Side-chain swaps in a minibinder for a putative gamma-glutamylcyclotransferase

The target is a putative gamma-glutamylcyclotransferase from Oxalobacteraceae, possibly one domain of the full protein.

Target sequence: MSTPIFTYGSLMFLQVWSRVVRGSYRSAPATLAGHARFALKDETYPGVIVQADSKVAGLLYFEVSAPDVAALDAFEGHEYRRVPVGVTLESGETVEAHTYLYLLPEKLSDSPWLPEAFQMERFIGSYCREKLGE

The site brings together three parts of the target: the stretch from L11 to R19, a strand region that includes S27, A28, L59 and Y61, and a segment running from P115 to I124. It mixes hydrophobic side chains with polar and charged ones.

The starting binder has 78 residues: MKRLLKIFEKLYEKYMEPAGEDEEVTLSDYTSEEIEEDIKENIPGLDESDPDFAQIVFNLKYMSKKDFKSFIEYLKEQ

A model of the two together, with the target as the first chain:
């Protein structure tokens, strides 16, 4: 069984993605409507919550294997929940996928998370290594 | 990983090496569409038919020169 996975944060970066999953998966740009992406307070990564009239740009991976979905679930941990969502491809096609909804909105800042502000070295060197045991 | 290593070495040579000494430089000022078109024009055999193309475009846009070098080192170790 495989699952389409929509990513919107650190997992969009190959340096993170390749450390978490073992398979190779086709991907495409996609948009998640009715949600907003905010930077966490005092962290380098974002959370997404439901918010009307907002949308999130990200990457859809079409056929993620069950073992790699389990690895993603473990990587995201208990502050996120994998939920079903509809995402829209550049073609306008809607795809049913899963994404990681952030469960603790009080830990989100008021600032939108921007990919250009992601601190890759900090994330890989401390958070990613701690989560993956690297 | 060997295929990605070769792709990223070519991208580094084309886009990051000429950017000079600023290790924090990115291509984030360009749109994804501009980056896509430049890749298709300048990197032989790399276009939307590649299953990794969307990831490659995103990462070329947002990885700093420093992050790019680190990723190449990571891929060499795989």
């Amino acid at each position: 069984m495989s699952t389409p996975i929509f990513t919107y944060g650190s997992l969009m970066f190959l340096q993170v993605w390749s450390r978490v999953v073992r398979g190779s998966y086709r991907s495409a740009p996609a948009t998640l409507a009715g949600h907003a992406r905010f930077a966490l307070k005092d962290e380098t990564y974002p959370g997404v919550i439901v918010q009307a009239d907002s949308k999130v740009a990200g990457l859809l991976y079409f056929e993620v294997s069950a073992p790699d979905v389990a690895a993603l679930d473990a990587f995201e941990g208990h502050e996120y929940r994998r939920v079903p969502v509809g995402v829209t491809l550049e073609s306008g096609e809607t795809v049913e996928a899963h994404t990681y909804l952030y469960l603790l909105p009080e830990k989100l800042s008021d600032s939108p998370w921007l990919p250009e502000a992601f601190q890759m070295e900090r994330f890989i060197g401390s958070y990613c290594r701690e989560k993956l045991g690297e | 990983m060997k295929r990605l290593l070769k792709i990223f070495e070519k991208l580094y040579e084309k886009y990051m090496e000429p950017a000079g000494e600023d290790e924090e430089v990115t291509l984030s000022d360009y749109t994804s569409e501009e980056i896509e078109e430049d890749i298709k024009e300048n990197i032989p055999g790399l276009d939307e038919s590649d299953p990794d193309f969307a990831q490659i475009v995103f990462n070329l846009k947002y990885m700093s020169k420093k992050d790019f070098k680190s990723f190449i080192e990571y891929l060499k170790e795989q």

It meets the target mainly through helices 3 and 4 and the loop leading into helix 3. Each variant is built on the best design so far, the incumbent, and compared with it. All swaps are in the binder. Every structure and outcome here is a computed prediction, with no laboratory measurement behind it.

1. Problem: What happens when Y74L puts a leucine in place of a tyrosine on helix 4? Solution: The swap is predicted to be neutral, and the starting design remains the incumbent. The tyrosine rests against target R19, whereas leucine only grazes target Q15, S18 and R19. Losing that packing at no clear cost suggests that the tyrosine contributes little.

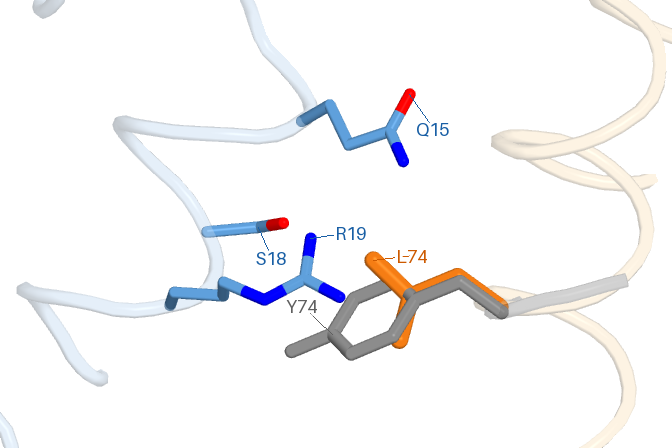
Y74L near target Q15, S18 and R19, with the old side chain in gray, the new one in orange and target residues in blue. These views use one predicted model apiece and draw its polar contacts as dashes; the text goes by what most predictions agree on, which may be fewer bonds.

2. Problem: How does Y74W, with a larger ring system at the same position, fare? Solution: It is expected to enhance affinity and becomes the incumbent. Tryptophan keeps the contact with target R19 and adds S18, while binder Q55 picks up target L59. The broader ring probably helps by covering more of the target helix.

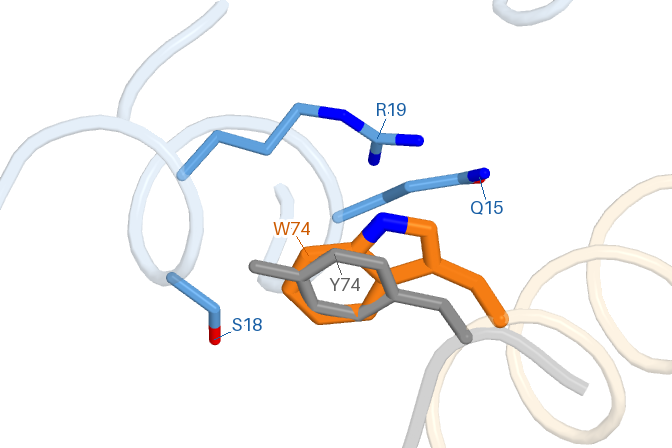
Y74W beside target Q15, S18 and R19.

3. Problem: What does Y62R, a positive charge on helix 3, do? Solution: It brings a large predicted loss and is dropped. The tyrosine lies against target F13, P115 and E116. Arginine keeps F13 and forms a salt bridge with E116 but loses P115, and the backbone hydrogen bond between binder P51 and target S27 also disappears. An ion pair seems a poor substitute for a ring seated against phenylalanine and proline.

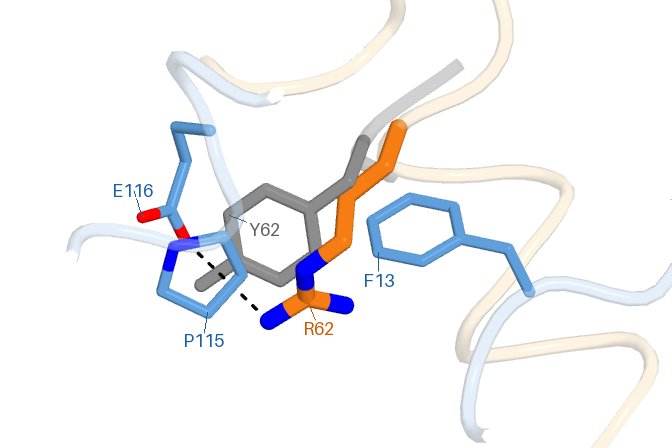
Y62R with target F13, P115 and E116.

4. Problem: How do Q55Y on helix 3 and F71L on helix 4 work together? Solution: The pair is predicted to be strongly deleterious, so neither is kept. In the incumbent, Q55 touches target L14, L59 and Y61 and hydrogen-bonds to Y61, while binder F71 covers target L14 and Q15. The variant cannot be placed reliably on the target, so there are no new contacts to interpret, and neither swap can be singled out.

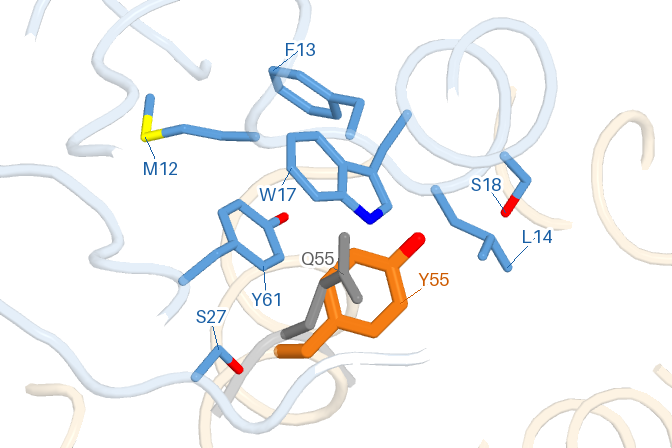
Q55Y amid target residues including L14, W17 and Y61.

5. Problem: What follows when F58L puts a smaller hydrophobic residue on helix 3? Solution: The variant underperforms in silico, and phenylalanine stays. Its ring spans target M12, F13, L59 and P115, while leucine holds the first three without P115. The likely cause is that leucine fills this hydrophobic patch less completely.

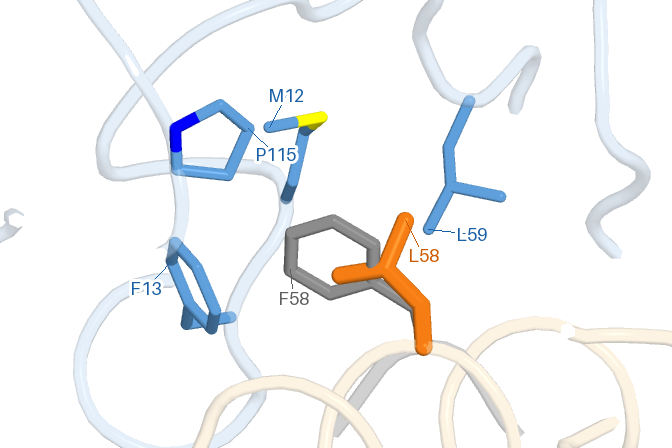
F58L against target M12, F13, L59 and P115.

6. Problem: What is the effect of combining Q55N with W74Y? Solution: Predicted affinity is about unchanged, and the incumbent stands. The shorter asparagine retains target L14 and the hydrogen bond to Y61, though it no longer packs against L59 or Y61. The restored tyrosine touches target R19 without S18. A smaller amide appears tolerable at binder position 55, although its effect is not separated from the reversal at 74.

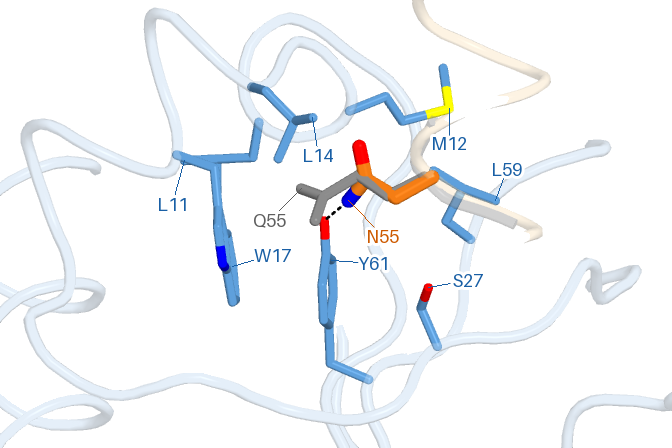
Q55N with nearby target residues including L14, L59 and Y61.

7. Problem: How does helix 3 take N59F, which trades an amide for an aromatic ring? Solution: The swap is expected to reduce affinity sharply and is discarded. Binder N59 hydrogen-bonds to the backbone of target M12 and L14 and nestles against F13 and L14. The phenylalanine side chain cannot make those bonds and lies against target Q15 instead. Binder M63 gains contacts, but P51 loses its hold on target R26 and S27, suggesting that the binder shifts to accommodate the ring.

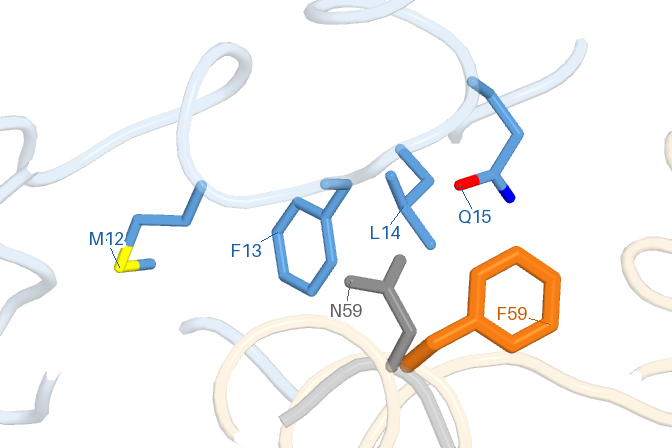
N59F beside target M12, F13, L14 and Q15.

8. Problem: What does Y62Q, with its uncharged polar side chain, do? Solution: The result is a large predicted loss, so tyrosine remains. Glutamine still touches target F13 and P115, and it replaces packing against E116 with a hydrogen bond to that residue's backbone. As with arginine, a new polar interaction apparently cannot make up for the broad, rigid face of the ring.

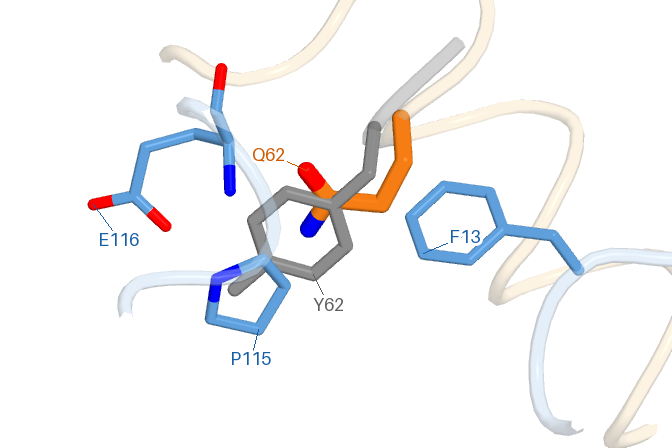
Y62Q next to target F13, P115 and E116.

9. Problem: What comes of pairing N59M with Y62F? Solution: This variant underperforms badly in silico and is set aside. Methionine preserves the packing against target F13 and L14 but lacks asparagine's backbone hydrogen bonds. Phenylalanine keeps target P115 and E116 while losing F13, and binder D67 parts from target M120. The missing bonds are a plausible cause, but the pair cannot show whether Y62F alone would be tolerated.

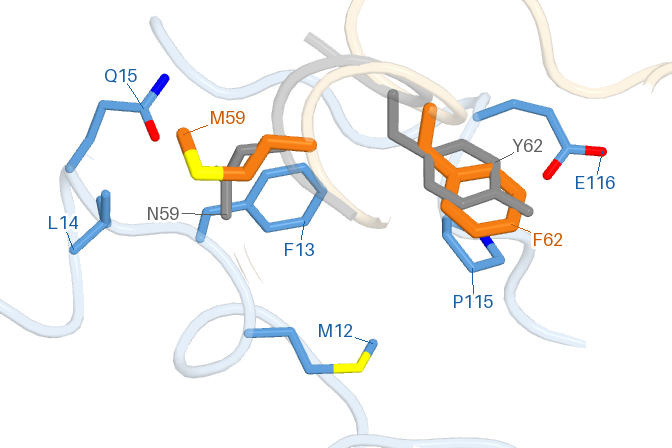
N59M and Y62F with target M12 through Q15, P115 and E116.

10. Problem: How do N59Y and F71I fare in combination? Solution: They are predicted to be strongly deleterious, and the incumbent holds. Tyrosine hydrogen-bonds to target Q15 and the backbone of L14, but the bond to M12 is gone. Isoleucine keeps the phenylalanine's partners, target L14 and Q15. Elsewhere, binder F8 loses target L14, and binder P51 again leaves target R26 and S27. The resemblance to N59F suggests that a ring at 59 displaces the binder, though F71I may contribute.

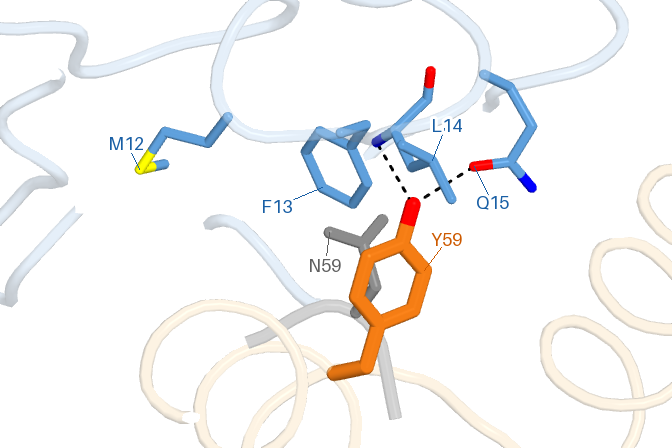
N59Y alongside target M12, F13, L14 and Q15.

11. Problem: Does W74F, a smaller aromatic on helix 4, change anything? Solution: It is predicted to be neutral, and tryptophan is retained. Both rings sit against target S18 and R19, and the lost contact between binder Q55 and target L59 carries no evident cost. Covering both S18 and R19, which tyrosine and leucine do not manage, may matter more than ring size.

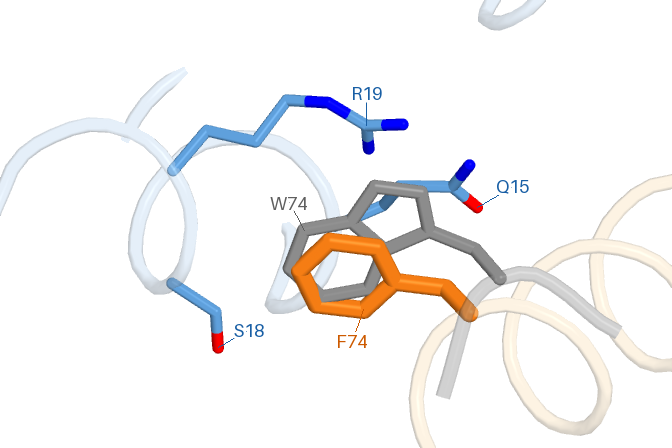
W74F near target Q15, S18 and R19.

12. Problem: What happens when Q55H accompanies W74F? Solution: The pair is expected to reduce affinity and is not carried forward. Phenylalanine again covers target S18 and R19. Histidine keeps all of glutamine's partners and adds target W17 and a hydrogen bond to the M12 backbone. Since W74F alone is neutral, histidine is the likelier cause, but its contacts do not explain the loss.

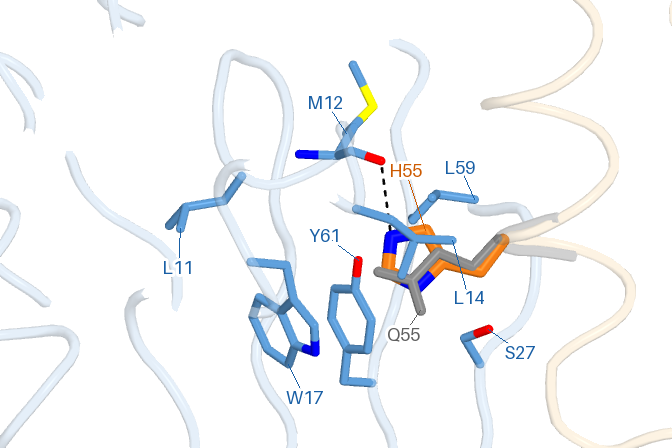
Q55H among target residues including M12, L14, W17, L59 and Y61.

13. Problem: What does D52Q do in the loop before helix 3? Solution: It yields a predicted gain and joins Y74W in the incumbent. Aspartate only brushes target Y25, and glutamine makes similarly faint contact with L14, Y25 and S27, while binder Q55 loses target L59. These contacts offer little explanation. One possibility is that a neutral side chain is easier than a charged one to shield partly from water.

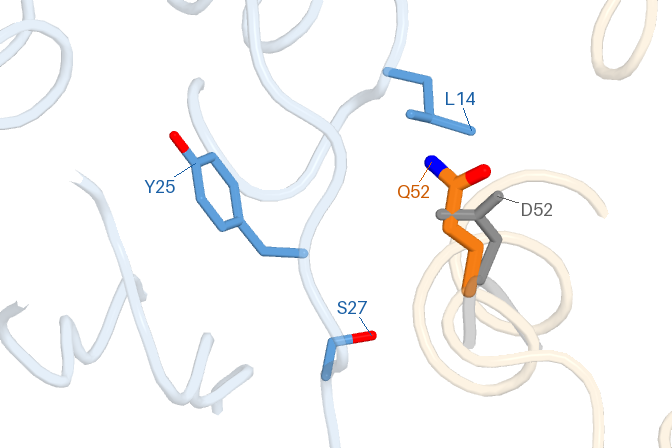
D52Q near target L14, Y25 and S27.

14. Problem: How does the design respond to K6E on helix 1 with S70Y on helix 4? Solution: The variant outperforms the incumbent in silico, and both swaps are carried forward. Binder position 6 has no lasting target contact before or after. At 70, serine's hydrogen bond to target Q15 gives way to a tyrosine lying across Q15, M120, E121 and I124. Binder S28, Q55 and M63 gain contacts, while K66 loses its salt bridge to target E121. The added packing is a plausible explanation, but neither swap is tested alone.

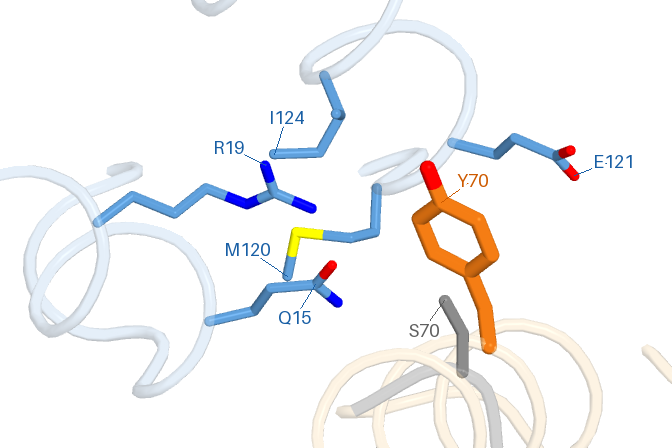
S70Y with target Q15, R19, M120, E121 and I124.

15. Problem: How does F58L fare on this updated incumbent? Solution: It now gives a large predicted loss, and phenylalanine stays again. Leucine touches only target M12 and F13, giving up L59 as well as P115. That further loss of packing may explain why the penalty is steeper than in variant 5.

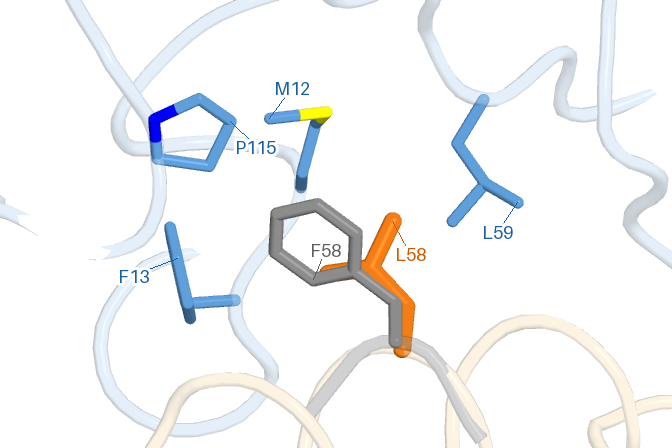
F58L in the updated design, with target M12, F13, L59 and P115.

16. Problem: What happens when N59A trims the side chain to a methyl group? Solution: The swap is expected to reduce affinity greatly and is rejected. Alanine makes only glancing contact with target L14, losing the packing against F13 and the backbone hydrogen bonds to M12 and L14. Excess bulk cannot explain this result. Every replacement tried here loses at least one of asparagine's backbone bonds, which points to them as the important feature.

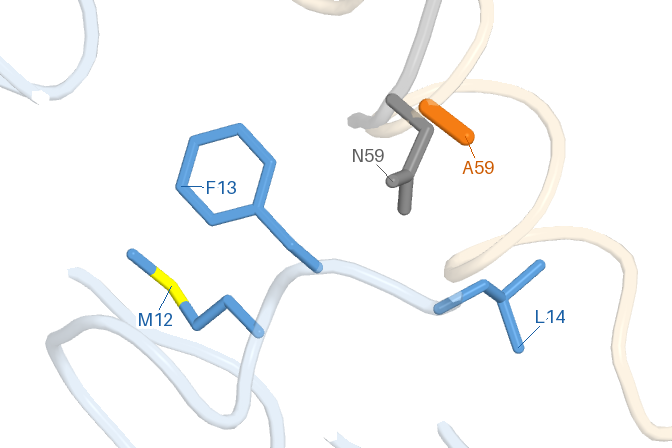
N59A beside target M12, F13 and L14.

The best design overall is variant 14, which carries K6E, D52Q, S70Y and Y74W. It far outperforms the starting binder in silico, and its interface is predicted with confidence.

Final sequence: MKRLLEIFEKLYEKYMEPAGEDEEVTLSDYTSEEIEEDIKENIPGLDESDPQFAQIVFNLKYMSKKDFKYFIEWLKEQ

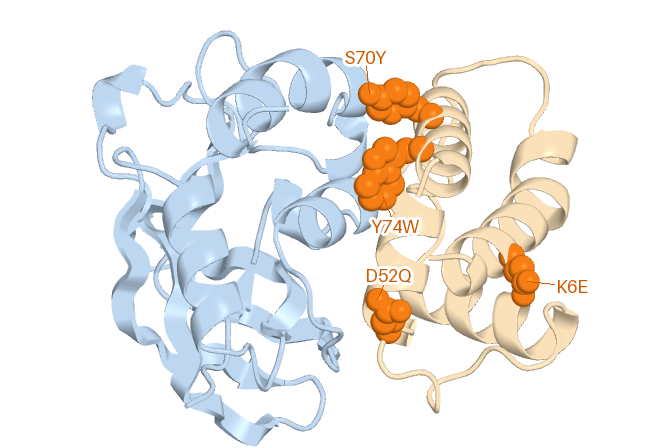
The final complex, with the target in pale blue, the binder in pale orange and the side chains changed by K6E, D52Q, S70Y and Y74W as orange spheres.

The predictions favor a binder whose helix 3 fits closely against target M12, F13 and L14. Binder position 59 calls for asparagine, whose compact amide bonds to the target backbone. Phenylalanine at 58 and tyrosine at 62 supply aromatic surfaces that reach both target F13 and P115. At binder position 55, the preference is for an amide that hydrogen-bonds to target Y61: glutamine, or possibly asparagine.

Around that core, the predictions favor aromatic coverage from helix 4. Tryptophan or phenylalanine at 74 covers target S18 and R19, and tyrosine at 70, introduced together with K6E, extends the interface to target I124. Binder F71 remains on target L14 and Q15, though it is never varied alone. In the binder's loop, glutamine is preferred to aspartate at 52.

The changes to avoid are replacing binder N59, shrinking F58 to leucine, trading the Y62 ring for a flexible polar side chain and, less certainly, putting a ring at 55. In these models, a new salt bridge or hydrogen bond does not compensate for disturbing that core.